# Editing a minibinder against an exonuclease domain-containing protein

The target is an exonuclease domain-containing protein from Gammaproteobacteria.

Target sequence: MTCVLIREVDGSDYMVPIILDIEASGFGKGSYPIELGIALADRTVKNYLIRPLEAWLHWDKQAEGVHGITRELLDREGREIKEICLEMNELLEGMMVYSDGWGFDSSWLSLLFYCAGMKMTFRLETLTRILSEPQMHIWDRTRQAVLQEWGVELHRAPIDARVLQETYIRTLEAVS

Starting binder: QDEMKERLIEELEMQLELAEIFKDEIDPKLLEKVREILKNAPNATRRELMDAYFEIERALGEALFDEEARR

Computed backbone of the complex, before any changes:
Amino acid sequence: MTCVLIREVDGSDYMVPIILDIEASGFGKGSYPIELGIALADRTVKNYLIRPLEAWLHWDKQAEGVHGITRELLDREGREIKEICLEMNELLEGMMVYSDGWGFDSSWLSLLFYCAGMKMTFRLETLTRILSEPQMHIWDRTRQAVLQEWGVELHRAPIDARVLQETYIRTLEAVS
Amino acid sequence: QDEMKERLIEELEMQLELAEIFKDEIDPKLLEKVREILKNAPNATRRELMDAYFEIERALGEALFDEEARR
């Protein structure tokens, strides 16, 4: 079993996927993860700012405009990579975790665990694998409604993970 | 200009770079296939790029997965 089902008060059953979202120094070669957000099945969130390794030099100023995180903030408040990976492995052991990041999330997660010298106890899969065609048809407008309703201005990993999770739930309910 | 295709190429390049680190754990025929596709990336279709990505991403995921957690 790879997903957690949460029974609603009205007696309906539906899957609440665990969502991982990753913010990075930018896209492309040399990029690295800077923030992780995990929306859990109970809809709570875990957030990790990642202290960059000294050799991690890539920095895209346009990406900074999207997430609002500076390299200085990461150096000051970021957590050590090994500590983060240990917590994730304990928290997510045996679970299937979903992501919307075009596969870059997979690469950034792999880099993180490689740098920690650790292997993952959970699996990452694309969110689209669990979306039905009717859900995909209404996905974009539903996501935009969630963003507007919640007043989201910057792309930060914990809120983006929750937005994806909420969008999944709403699209499922709308098409069911 | 095909932004979707360019992004797929970047994603595949990142995956290949990581997969090369774990080359002893990944099918060398797959690595050679992905290297050849990227060498001729302008002529690759979106479908070829996506298929290559999913294959190498799966192989890398298995290389980084803790076999003890499989139980």

All structures and outcomes here are computed rather than measured, so every statement about binding is a prediction.

## Step 1: M14→T

Problem: The starting binder is the first template, the design an edit must beat. Its M14, in helix 1, touches target G28, F104, S107 and W108. Would M14→T be a predicted gain or loss for binding?

Solution: A loss, and the variant has no reliable modelled placement. Short, branched threonine probably cannot reach the aromatic rings as methionine does.

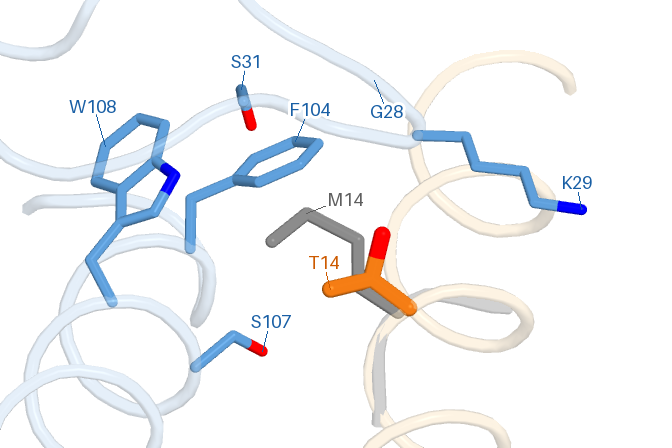
M14→T overlaid on the template's pose near target G28, F104, S107 and W108, with the old side chain gray, the new one orange and target residues blue. The close-ups each come from a single predicted structure, whose polar contacts are dashed; the text follows the consensus of the predictions, so the two can differ.

## Step 2: F22→Y

Problem: Binder F22, in helix 1, rests against target Y114. How does F22→Y rate for predicted binding?

Solution: Beneficial, most likely, and the variant becomes the template. Tyrosine keeps the contact with Y114. Its hydroxyl may suit a partly exposed site, but no new contact explains the gain.

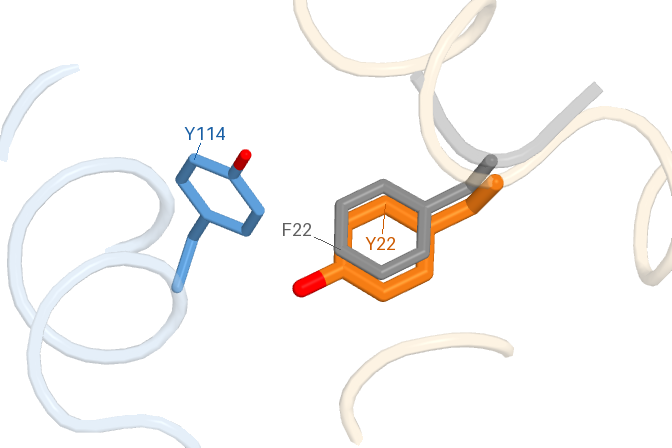
F22→Y beside target Y114.

## Step 3: F65→V

Problem: Binder F65, in the loop after helix 3, lies against target F122 and R123. With F65→V, would predicted binding get stronger?

Solution: No, it would weaken sharply, leaving the binder's placement uncertain. Valine is still hydrophobic, but probably lacks the broad face needed to cover this target strand and its adjoining loop.

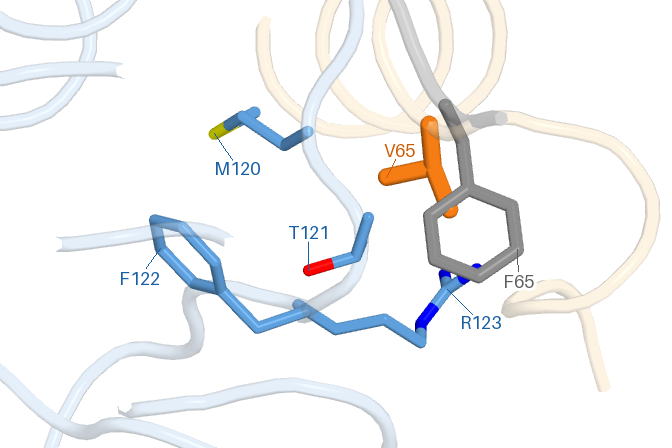
F65→V near target M120, T121, F122 and R123.

## Step 4: M14→L

Problem: In the current template, binder M14 meets target F104, S107 and W108. Does M14→L leave predicted binding unchanged?

Solution: No, it goes down. Leucine retains only S107. Binder E10 gains contact with target G28, and binder E11 a hydrogen bond to target S107, but these do not compensate. As with threonine, methionine's flexible reach seems to be missed.

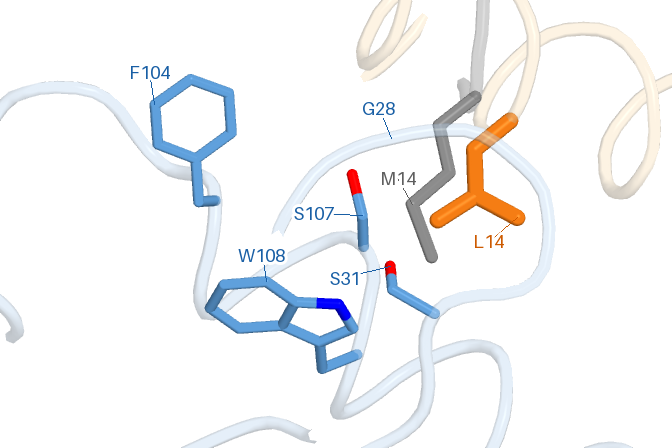
M14→L among target G28, F104, S107 and W108.

## Step 5: E62→A/F65→H

Problem: Binder E62, in helix 3, forms a salt bridge with target R123, while binder F65 touches target F122 and R123. True or false: E62→A/F65→H and the template are predicted to bind about equally?

Solution: False; the variant is predicted to bind far worse, and no dependable complex emerges. Alanine cannot form the salt bridge, and histidine is smaller and more polar than phenylalanine. Either edit could be responsible.

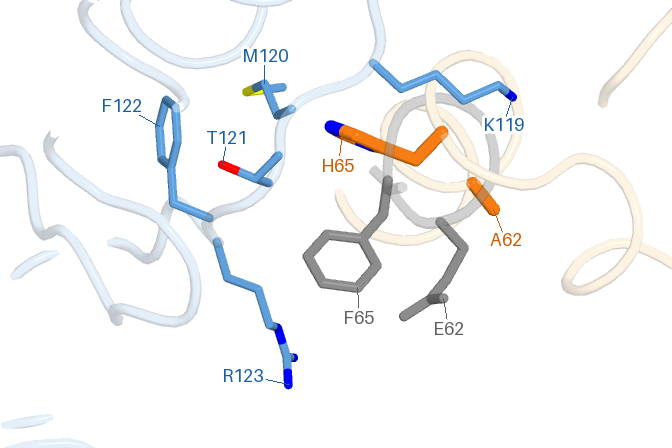
E62→A/F65→H near target T121, F122 and R123.

## Step 6: L8→K/L18→F

Problem: In helix 1, binder L8 touches target W102, and binder L18 nestles against target S107 and L111. Does L8→K/L18→F improve predicted recognition of the target?

Solution: No, recognition worsens greatly, and the modelled arrangement is unreliable. Lysine puts a charge at a hydrophobic contact, while phenylalanine may crowd the target's helix. Their effects cannot be separated.

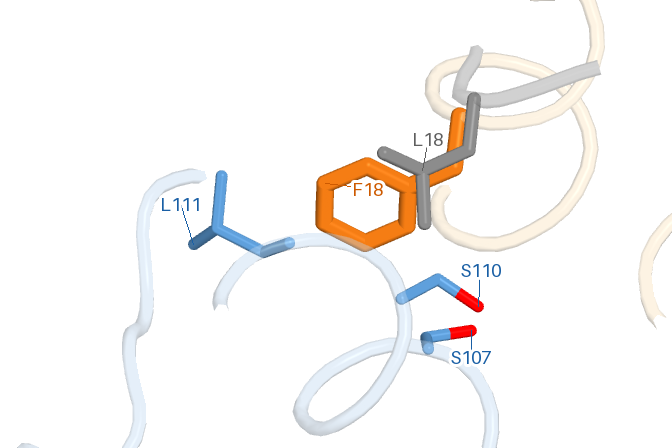
L18→F near target S107, S110 and L111.

## Step 7: E10→Y/L60→S

Problem: Binder E10, in helix 1, grazes target G28 and F104. Binder L60, in helix 3, brushes target S110. Would E10→Y/L60→S be a predicted gain or loss?

Solution: A large loss, with no trustworthy placement. Such light contacts do little to explain it. Tyrosine may be too bulky, or serine may remove hydrophobic support for the binder's own fold.

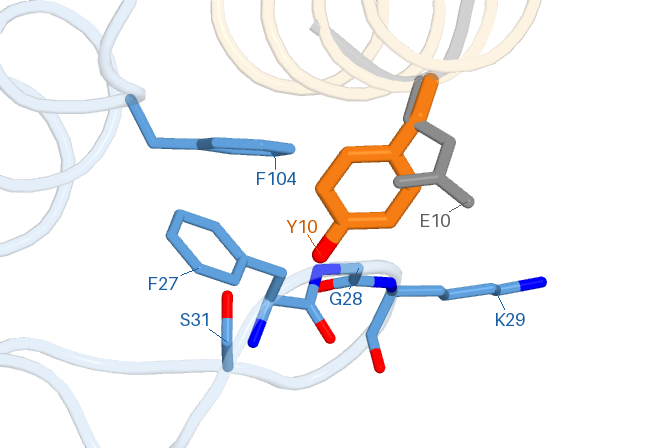
E10→Y overlaid on the template's pose near target F27, G28 and F104.

## Step 8: L18→Y/Y53→E

Problem: Binder L18 contacts target S107 and L111, while binder Y53, in helix 3, lightly meets target G103 and S106. How does L18→Y/Y53→E rate for predicted binding?

Solution: Very harmful, most likely, and where the binder sits becomes unclear. A ring at position 18 may again be too large, but swapping Y53's ring for a negative charge could also be the cause.

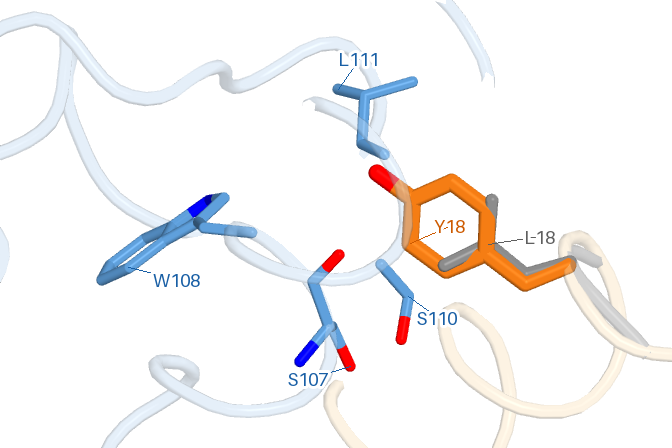
L18→Y overlaid on the template's pose near target S107, W108 and L111.

## Step 9: R70→P

Problem: Binder R70, in the terminal loop, sits close to target R123, which is also positively charged. With R70→P, would predicted binding get stronger?

Solution: No, it would weaken greatly, with no convincing complex. Removing a repulsion might be expected to help, so the contacts do not explain this. Proline may force the tail's backbone into an unsuitable shape.

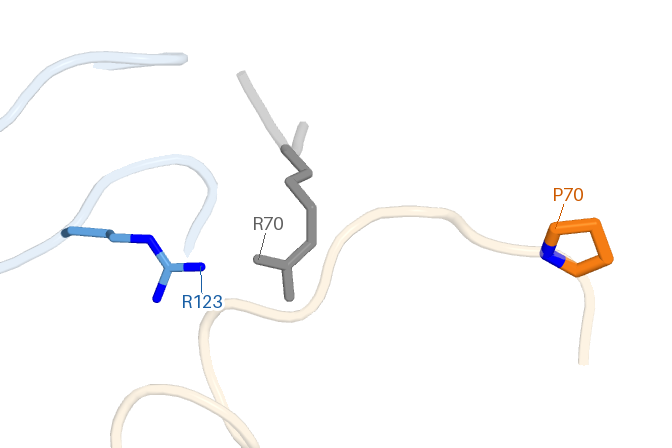
R70→P overlaid on the template's pose near target R123.

## Step 10: L18→A

Problem: Binder L18 fills the space beside target S107 and L111. Does L18→A alone leave predicted binding unchanged?

Solution: No, it falls steeply, and the binder has no secure modelled position. Alanine probably leaves a hydrophobic gap. Together with the aromatic variants, this suggests a site suited to leucine's size, although those variants carried second edits.

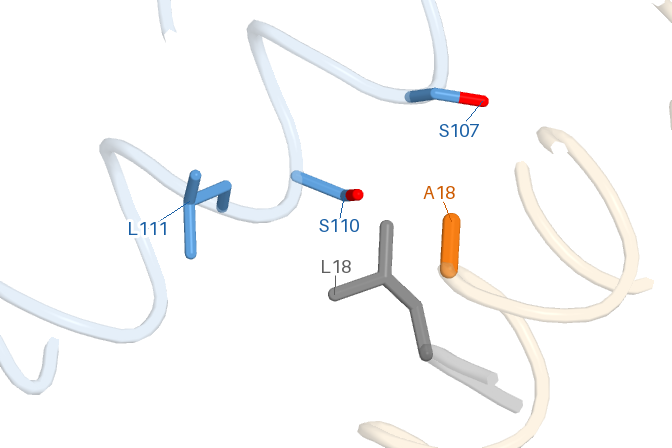
L18→A near target S107, S110 and L111.

## Step 11: I21→L/G61→Q

Problem: Binder I21, in helix 1, touches target Y114. Binder G61, in helix 3, has no consistent target contact. True or false: I21→L/G61→Q and the template are predicted to bind about equally?

Solution: False; the variant is predicted to bind far better and becomes the template. L21 keeps the Y114 contact, and Q61 adds a hydrogen bond to the backbone of target L124. Both new residues also generally favor helices more than those they replace. The new bond is a plausible contributor, but neither edit is tested alone.

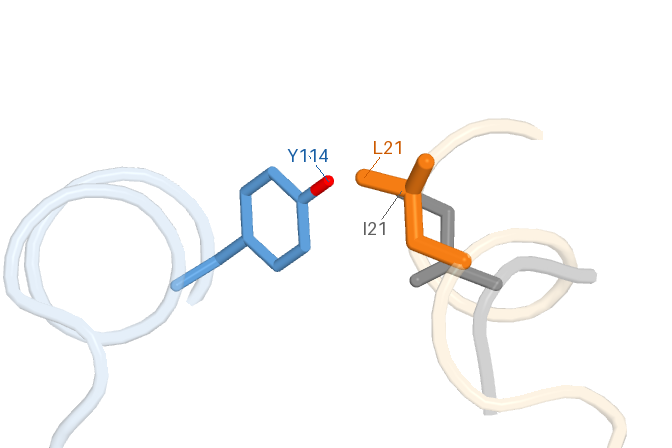
I21→L beside target Y114.

## Step 12: L64→A

Problem: Binder L64, in helix 3, leans on target S110 and shares a backbone hydrogen bond with target M120. Does L64→A improve predicted recognition?

Solution: No, recognition worsens greatly. The backbone bond survives, but the S110 contact disappears, suggesting that leucine's bulk matters here.

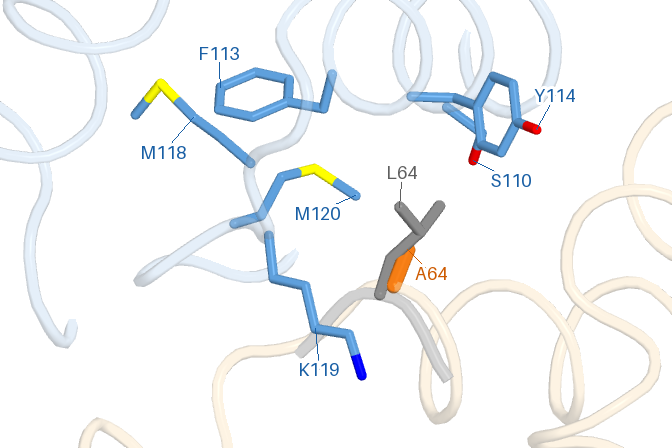
L64→A near target S110, F113, Y114 and M120.

## Step 13: A69→V

Problem: Binder A69, in the terminal loop, touches target T121. Would A69→V be a predicted gain or loss?

Solution: Neither one, so the template stays. Valine keeps the same partner, and its extra bulk apparently finds nothing useful to fill.

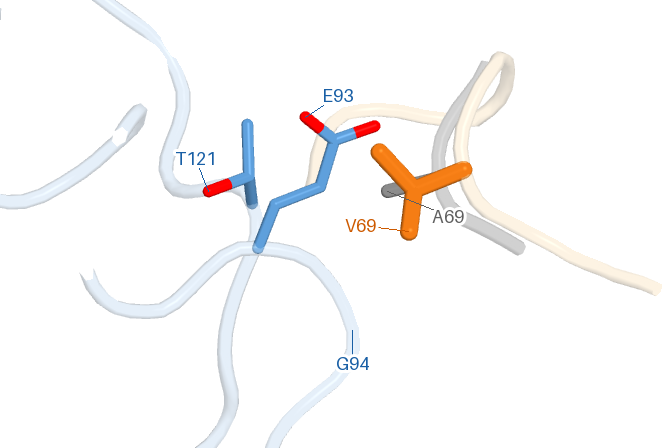
A69→V near target E93, G94 and T121.

## Step 14: E11→L/M14→L

Problem: In helix 1, binder E11 touches target F104, and binder M14 reaches target F104, S107 and W108. How does E11→L/M14→L rate for predicted binding?

Solution: Harmful, most likely. L11 meets target G103 as well as F104, while L14 keeps F104 and S107 but misses W108. That contact also vanishes in step 4, making its loss a plausible cause. The effect of E11→L alone is unknown.

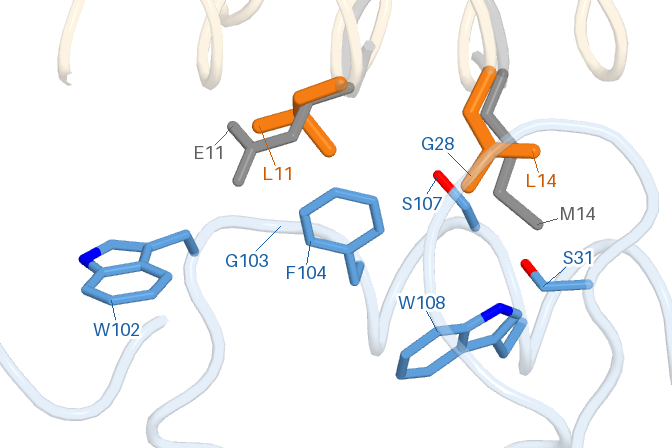
E11→L/M14→L near target G103, F104, S107 and W108.

## Step 15: L64→A/A69→V

Problem: Binder L64 contacts target S110 and bonds to the target's M120 backbone, while binder A69 meets target T121. With L64→A/A69→V, would predicted binding get stronger?

Solution: No, it would weaken sharply. The M120 bond and T121 contact persist, but S110 is lost again. Steps 12 and 13 point to L64→A as the cause.

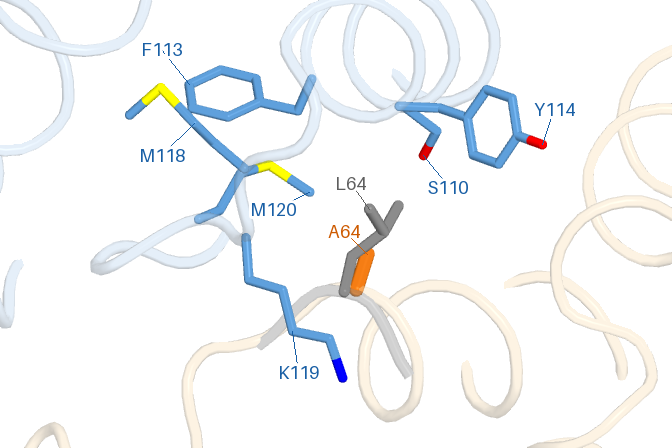
L64→A near target S110, F113, Y114 and M120.

## What the predictions favor

The best design comes from step 11 and carries I21→L/F22→Y/G61→Q. Its interface is confidently modelled, and it is predicted to bind far better than the starting binder.

Final binder: QDEMKERLIEELEMQLELAELYKDEIDPKLLEKVREILKNAPNATRRELMDAYFEIERALQEALFDEEARR

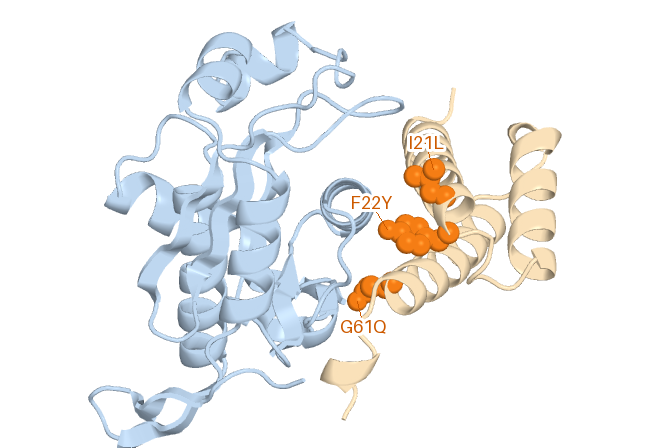
The final complex, with the target pale blue, the binder pale orange and side chains that differ from the start as orange spheres.

Along binder helix 1, the predictions favor a long, flexible methionine at 14 to reach target F104 and W108, and leucine at 18 against target S107 and L111. Binder L21 and Y22 cover target Y114.

In helix 3 and the tail, they favor leucine at 64 against target S110 and phenylalanine at 65 across target F122 and R123. Polar links accompany these: binder Q61 bonds to the target's L124 backbone, and binder E62 pairs with target R123, though neither is tested alone. Position 69 accepts alanine or valine.

The predictions argue against shortening the side chains at 14, 18, 64 or 65, and against proline at 70. Rings at 18 and the paired edits involving 8, 10, 11, 53, 60 and 62 also fare worse, though their individual effects remain unresolved.